The target was the DUF3841 domain-containing protein from Enterococcus.

Target sequence: MKIYTIQPKDFLYFVDKEGYIMPQKYDWDKDTKEWLSDMKDVYQWMANQYSNRTNLPLDRYLIWVYFRMRDVSWKYVDFDKHNVFCFEVPNKLLYKNFLWSDLIDWHSHLNHIENWETKTDIFDFDLKKHSKNIVPQGVTTRLKKEWIKKVYKKT

Starting minibinder sequence: GEEEVVEKIAEAFLKDLKENPEKFKSSDIFPDPAPKIQFKLRLFVEKNLPPAFRPKFKELLDEIFRKVFTTPFEEGLYQN

Backbone model:
Amino acid sequence: MKIYTIQPKDFLYFVDKEGYIMPQKYDWDKDTKEWLSDMKDVYQWMANQYSNRTNLPLDRYLIWVYFRMRDVSWKYVDFDKHNVFCFEVPNKLLYKNFLWSDLIDWHSHLNHIENWETKTDIFDFDLKKHSKNIVPQGVTTRLKKEWIKKVYKKT
Amino acid sequence: GEEEVVEKIAEAFLKDLKENPEKFKSSDIFPDPAPKIQFKLRLFVEKNLPPAFRPKFKELLDEIFRKVFTTPFEEGLYQN
Repeated sequence: MKIYTIQPKDFLYFVDKEGYIMPQKYDWDKDTKEWLSDMKDVYQWMANQYSNRTNLPLDRYLIWVYFRMRDVSWKYVDFDKHNVFCFEVPNKLLYKNFLWSDLIDWHSHLNHIENWETKTDIFDFDLKKHSKNIVPQGVTTRLKKEWIKKVYKKT
Repeated sequence: GEEEVVEKIAEAFLKDLKENPEKFKSSDIFPDPAPKIQFKLRLFVEKNLPPAFRPKFKELLDEIFRKVFTTPFEEGLYQN
């Protein structure tokens, strides 16, 4: 199945011995650091949920992905500095090595909804069941360079 | 009512998204624009939600987010 991610142009340059992509550290500007500081605890909680559910270590930065091409915010991507990468991922690995949620539910967690730390059912997400009101998004530490299908660049 | 406030705020934000795309583009630091747009929408709702609705801020914010992020893609964040 195809998945989509918006990443720096050098995203495919850094891989481990097995061919898995090693995302590089972002240098956050002051404004980005400021708005992320409110949500740091939720991102850390999500990373722990990822590790617990997949049984994978948090040995690299998480890669955020979209399930559908239409879920990418194409109009707002800075193609001077970034590309959209399309990967063909084996179906069983999409369920095994990824943590999926509805973007809207994830957003509610980022805003610290009541009892958010115990509301882990947002990750009981079924990729096979989706409606027009759902935006599937996922995270993974295991994305192989060899699964690349297409790179959408500035024309 | 609540439904009218949700619709009005969502439409105003969607208009801003459509008319001012450079304001919402990703930076070198965070390639995916969605988190930045989500944060800006939260700030917009904080500023524009009438005082009478403030006790329901988080509930109404979720409804406004659903409207913005699930609006038909020709008008919304996720255009084809």

All structures and effects on binding reported here were computed, not measured.

The first mutant was K25→G + L61→M. Binder loop residue K25 had rested against target Y76, and L61, in helix 3, against target N111. The resulting binder was predicted to hold the target far more loosely than its parent, the best design up to that point. It could not be placed reliably on the target. Glycine may have made the loop too flexible, but the two mutations were not separated.

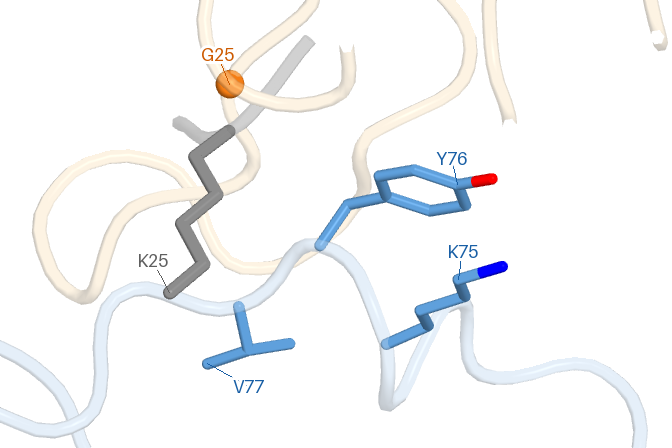
K25→G on the parent's pose, with the old side chain in gray, the new residue in orange, and target K75, Y76 and V77 in blue. These views use one predicted model apiece and draw its polar contacts as dashes; some don't hold up in repeat predictions, and the text doesn't count them.

S27→T + I37→Y altered a loop serine whose backbone hydrogen-bonded to target H82 and a helix 2 residue touching target Y76. Modelled binding was weaker than in the parent. Y37 still reached target Y76, but the T27 backbone bonded to target Y26 instead. Binder D28 lost its salt bridge to target K81 and approached target D29, suggesting a cost from charge repulsion.

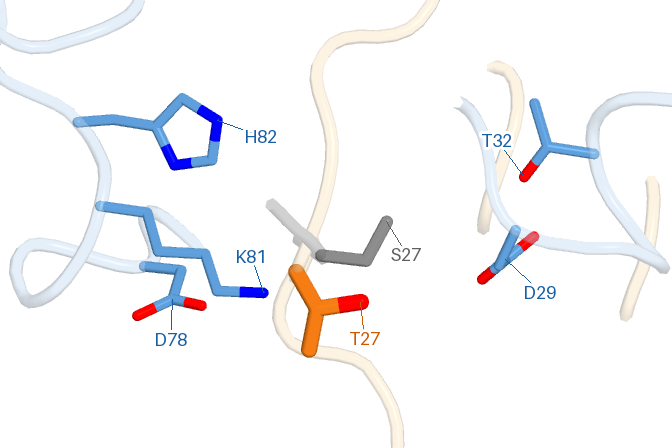
S27→T with target D29, T32, K81 and H82.

R42→K + F73→N replaced a helix 2 arginine salt-bridged to target D38 and a helix 3 ring that grazed target R70. Predicted affinity was similar to that of the parent, which was retained. Neither new residue made a persistent contact, so the salt bridge appeared dispensable here.

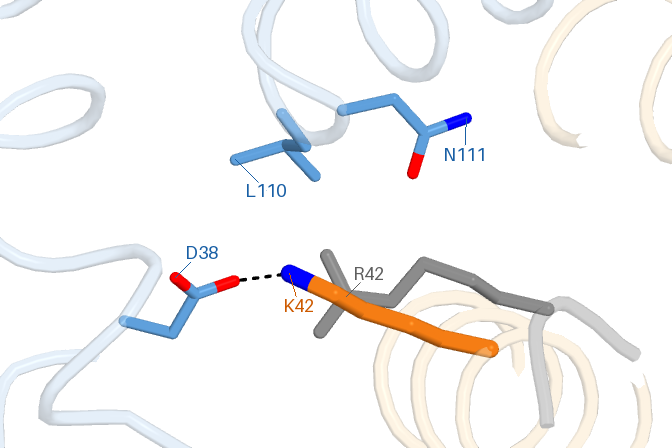
R42→K with target D38, L110 and N111.

P31→I changed a loop proline nestled among target I6, Q7, P8, Y26 and H82. Computed affinity roughly matched the parent's, and the mutation was not kept. The binder shifted, bringing I31 against target L36 and Y43. New backbone hydrogen bonds to target Y26 and W64 may have offset the lost salt bridge to target K81.

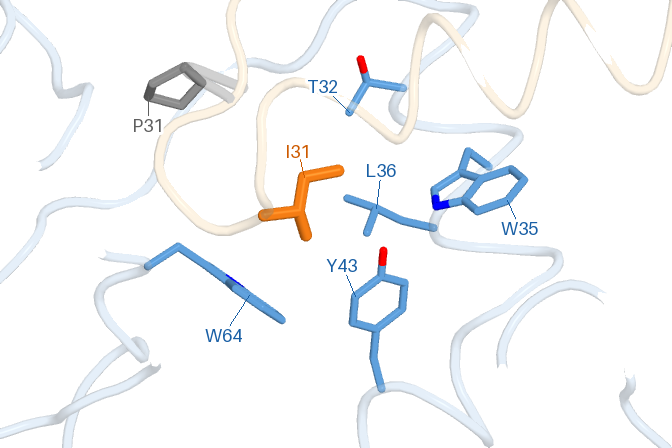
P31→I with target W35, L36, Y43 and W64, the parent overlaid on the new pose.

F39→D substituted a helix 2 ring that lay against target W35. The mutant showed reduced predicted binding and no dependable binding geometry. A short, charged side chain was probably a poor partner for the tryptophan's nonpolar face.

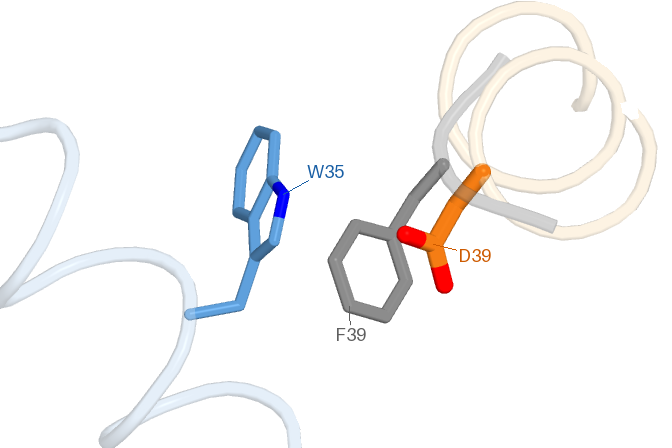
F39→D with target W35.

P21→F + K25→I changed two loop residues touching target Y76, with P21 also reaching target K75. This binder was predicted to be far weaker than the parent. Its placement was uncertain, so contacts offered no explanation, although either mutation could have distorted the loop.

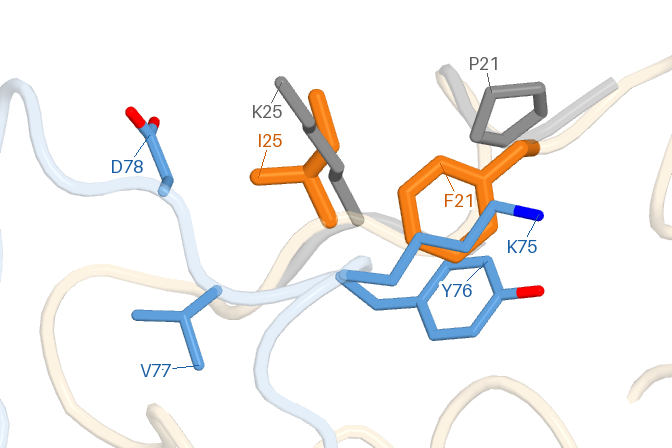
P21→F + K25→I on the parent's pose, with target K75, Y76, V77 and D78.

K25→Y + Y78→P replaced the lysine beside target Y76 and a tyrosine in the binder's terminal loop that contacted target D71, V72 and V135. The computed interaction was weaker than in the parent. No trustworthy complex emerged, and the loss could not be assigned to either mutation.

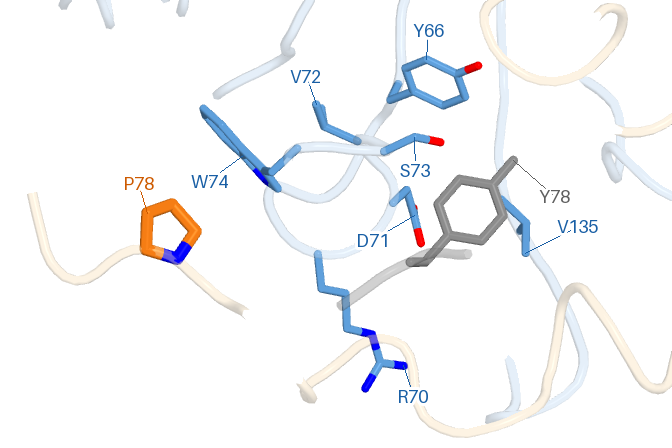
Y78→P on the parent's pose, with target R70, D71, V72 and V135.

Y78→K alone removed the same ring from target D71, V72 and V135. Expected affinity was similar, and the parent stayed in place. K78 found no stable partner, and binder L77 lost contact with target Y76, implying that these contacts had contributed little.

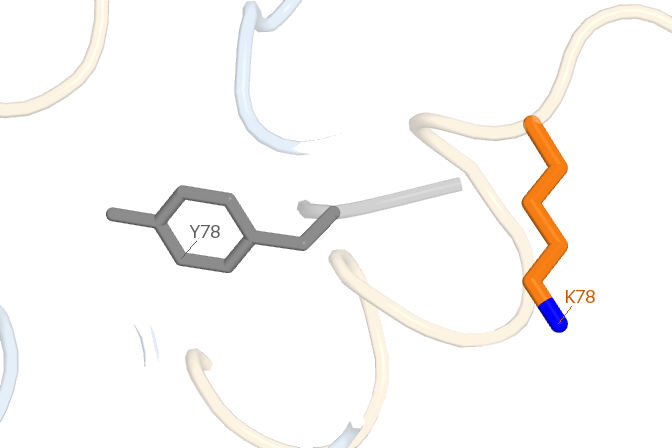
Y78→K with the parent overlaid on the new pose and no target residue near enough to draw.

F30→R + D62→L changed a loop residue then lacking a consistent contact and a helix 3 aspartate hydrogen-bonded to target S108. Predicted affinity fell far below the parent's, and the binding mode was unresolved. Leucine's side chain cannot make that hydrogen bond, but the added arginine may also have been responsible.

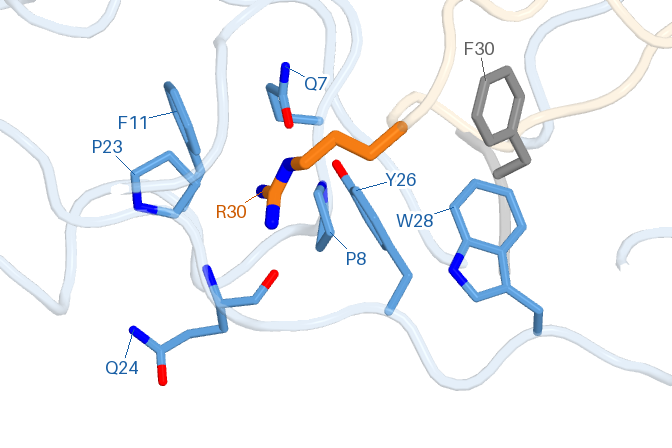
F30→R on the parent's pose, with target Q7, P8, F11, Y26 and W28.

K25→L changed only the loop lysine lying against target Y76. The mutant showed reduced binding in the model. L25 touched target Y76 and D78, but the backbones of binder L17 and K18 lost their hydrogen bonds to target Y76 and K75, and binder P21 left K75. Lysine therefore seemed to help seat this segment, consistent with the other mutants at position 25.

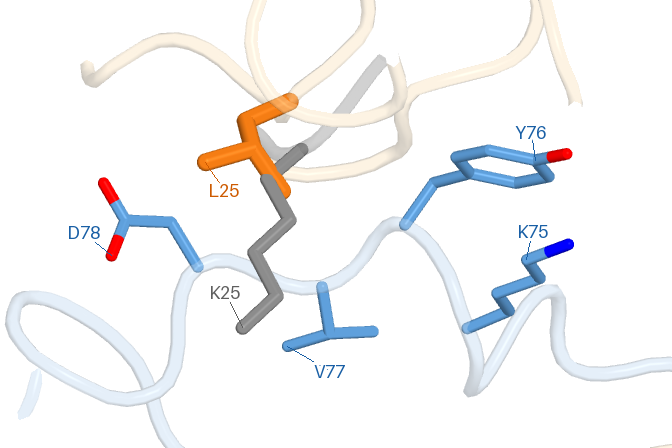
K25→L with target K75, Y76, V77 and D78.

F73→D put an acid in place of the helix 3 ring that brushed target R70. The resulting binder was predicted to be about as tight as the parent and was not adopted. D73 formed no lasting salt bridge with that arginine, perhaps because it lay too far away.

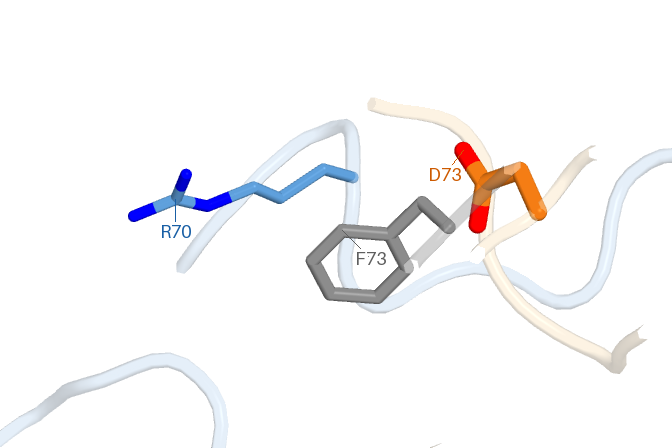
F73→D with target R70.

F65→L + Y78→L replaced a helix 3 ring touching target H107 and the loop tyrosine on target D71, V72 and V135. Modelled binding was stronger, and this mutant became the parent. L65 contacted target H107 and S108, L78 only skimmed target residues 70–73, and binder F30 reached target Y43. Leucine at 65 may have fitted the target helix better, although neither mutation was tested alone.

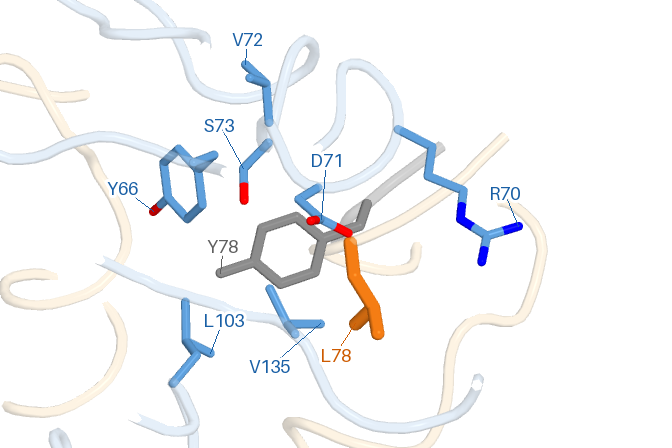
Y78→L with target R70, D71, V72, S73 and L103.

P33→F changed the proline at the start of helix 2, which had touched target Y76 in the starting design. Predicted affinity was lower than the parent's. F33 made no sustained contact, and the binder shifted, gaining a salt bridge to target D29 but losing its hydrogen bonds to target H82 and its salt bridge to target K81. The compact, rigid proline probably helped position the preceding loop.

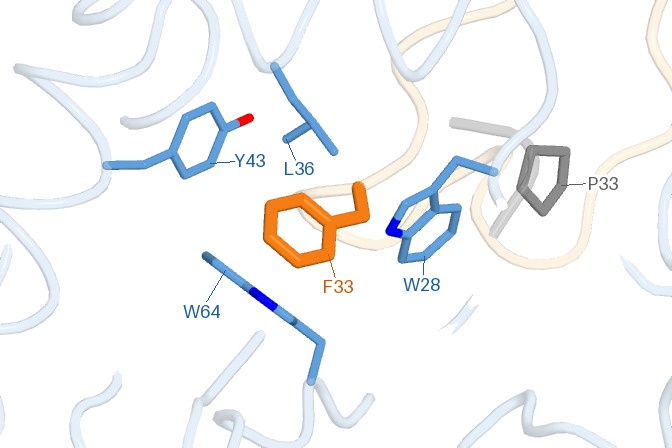
P33→F with target W28, L36, Y43 and W64, the parent overlaid on the new pose.

F69→V shortened a helix 3 residue spanning target L103, I104 and H107. Computed affinity decreased relative to the parent. V69 reached only target I104, binder L65 left target S108, and binder R66 lost its salt bridge to target D105. Valine was apparently too small to cover this largely hydrophobic patch.

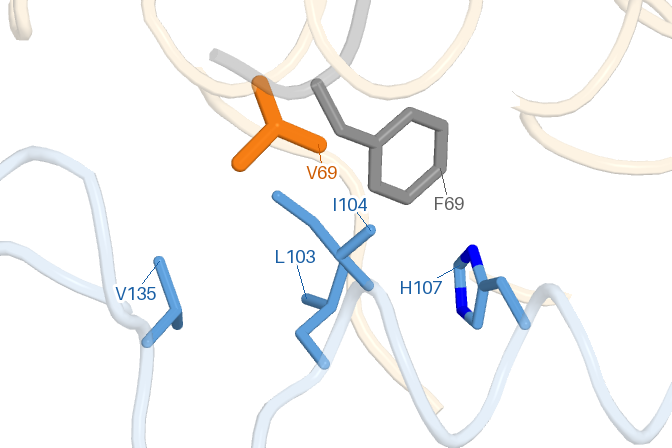
F69→V with target L103, I104, H107 and V135.

Q38→N trimmed a helix 2 glutamine that touched target H107 and N111 and hydrogen-bonded to the latter. The mutant showed improved predicted binding and became the parent. N38 kept both the H107 contact and the hydrogen bond, possibly at a lower cost in side-chain flexibility.

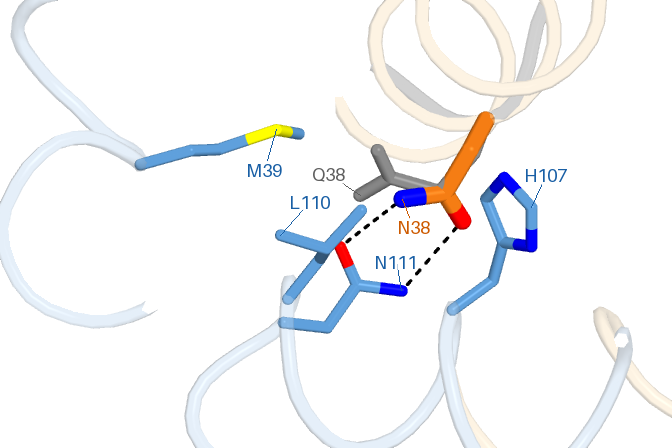
Q38→N with target M39, H107, L110 and N111.

F30→Y + P31→F altered adjacent loop residues, the first now lying against target W35, L36 and Y43, the second against target I6, Q7, P8 and H82. Modelled binding was about as strong as in the parent, which was kept. Both rings preserved those contacts and Y30 added target W64, but lost hydrogen bonds to target H82 and T32 may have cancelled any gain.

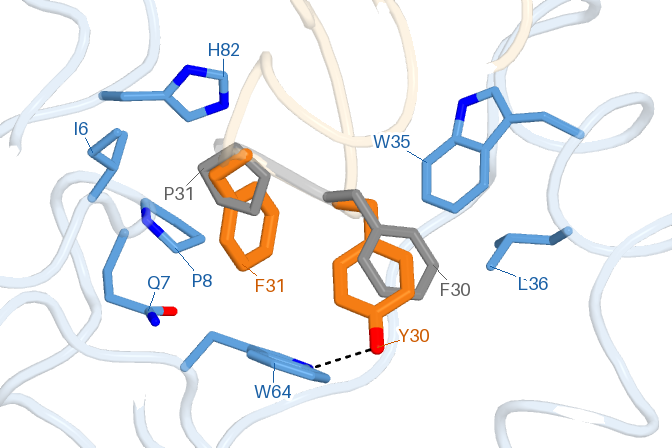
F30→Y + P31→F with target I6, W35, L36, W64 and H82.

F24→K + D32→Q replaced a loop ring on target Y76 and a loop aspartate that touched target I6 and hydrogen-bonded to target Y66. Expected affinity was lower than the parent's. K24 still touched target Y76, but binder L17 and K18 lost their backbone hydrogen bonds to the target. Q32 left target Y66 for target W64 and the I6 backbone. Either disturbance could have explained the decline.

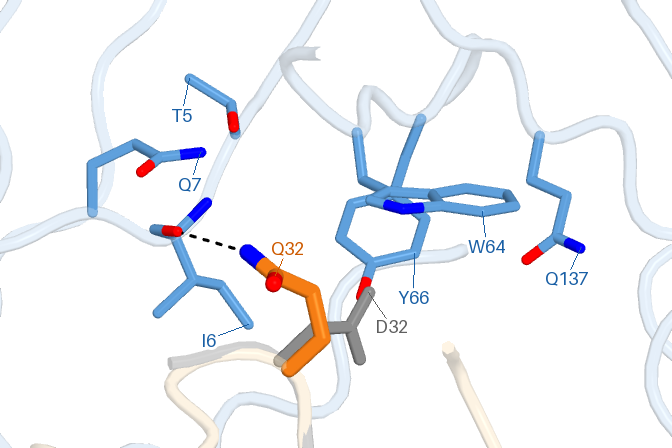
D32→Q with target I6, W64, Y66 and Q137.

P31→Y + L78→H changed the proline among target I6, Q7, P8 and H82 and the loop leucine then touching target L103. Predicted affinity dropped below the parent's. Y31 kept those neighbours and added target Y26, whereas H78 had no regular partner. Hydrogen bonds to target H82 and H112 disappeared, perhaps outweighing new contacts with target H107, N111 and I113.

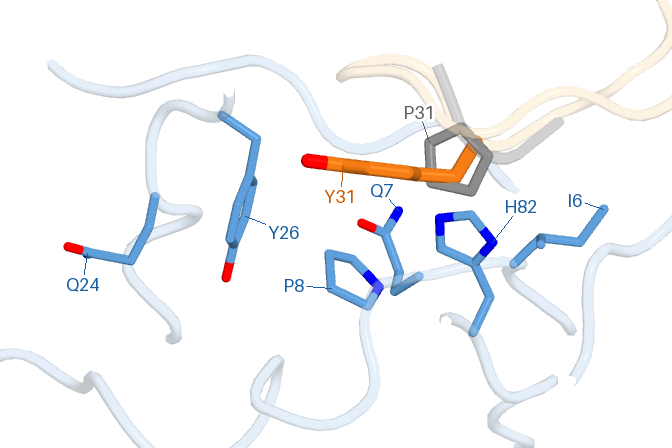
P31→Y with target I6, Q7, P8, Y26 and H82.

P72→A replaced a helix 3 proline that had no persistent target contact. The mutant showed greatly improved predicted binding and was carried forward. A72 likewise lacked a stable partner, but binder T70 and F73 gained contacts with target N133 and D71, respectively, and binder S26 bonded to the backbone of target D78. Because proline lacks the backbone NH that helices use for hydrogen bonding, alanine probably steadied the helix and aligned its neighbours.

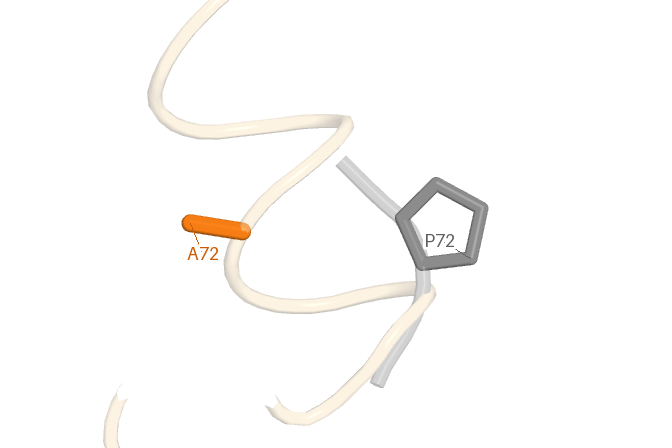
P72→A with the parent overlaid on the new pose and no target residue near enough to draw.

The best design overall carried Q38→N + F65→L + P72→A + Y78→L. Its interface was modelled with confidence, and its predicted binding was far stronger than the starting design's.

Final sequence: GEEEVVEKIAEAFLKDLKENPEKFKSSDIFPDPAPKINFKLRLFVEKNLPPAFRPKFKELLDEILRKVFTTAFEEGLLQN

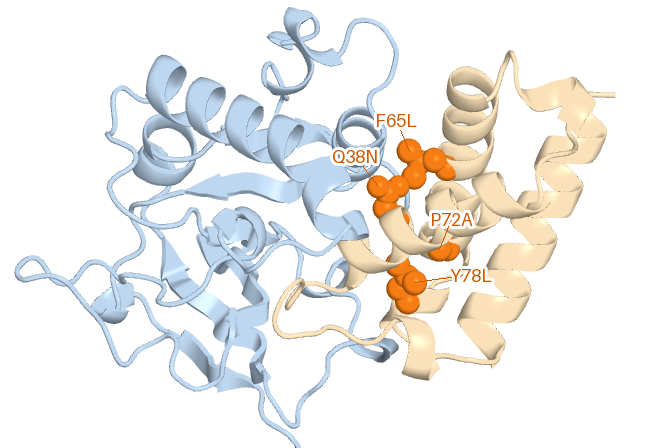
The final complex, with the target in pale blue, the binder in pale orange and the mutated side chains as orange spheres.

Overall, the predictions favored a binder that surrounded target Y76 with L17, P21, F24, K25 and P33, with single mutants supporting lysine at 25 and proline at 33. Short polar side chains at binder S26 and D32 supplied hydrogen bonds to target H82 and Y66, while aromatic F30 and F39 covered target W35. Along target residues 103–111, the preferred binder offered a large hydrophobic ring at 69, a short amide at 38, and charged D62 and R66 facing target S108 and D105. Helix-compatible alanine was strongly favored over proline at binder position 72, and the leucines at 65 and 78 were favored as a pair.

Binder positions 31, 42, 73 and 78 tolerated some substitutions in earlier parents, although 73 and 78 made more extensive contacts in the final complex. The predictions argued against an acid facing target W35, a small side chain over target L103 and I104, a proline within helix 3, and changes that unseated the binder loop from target K75 and Y76.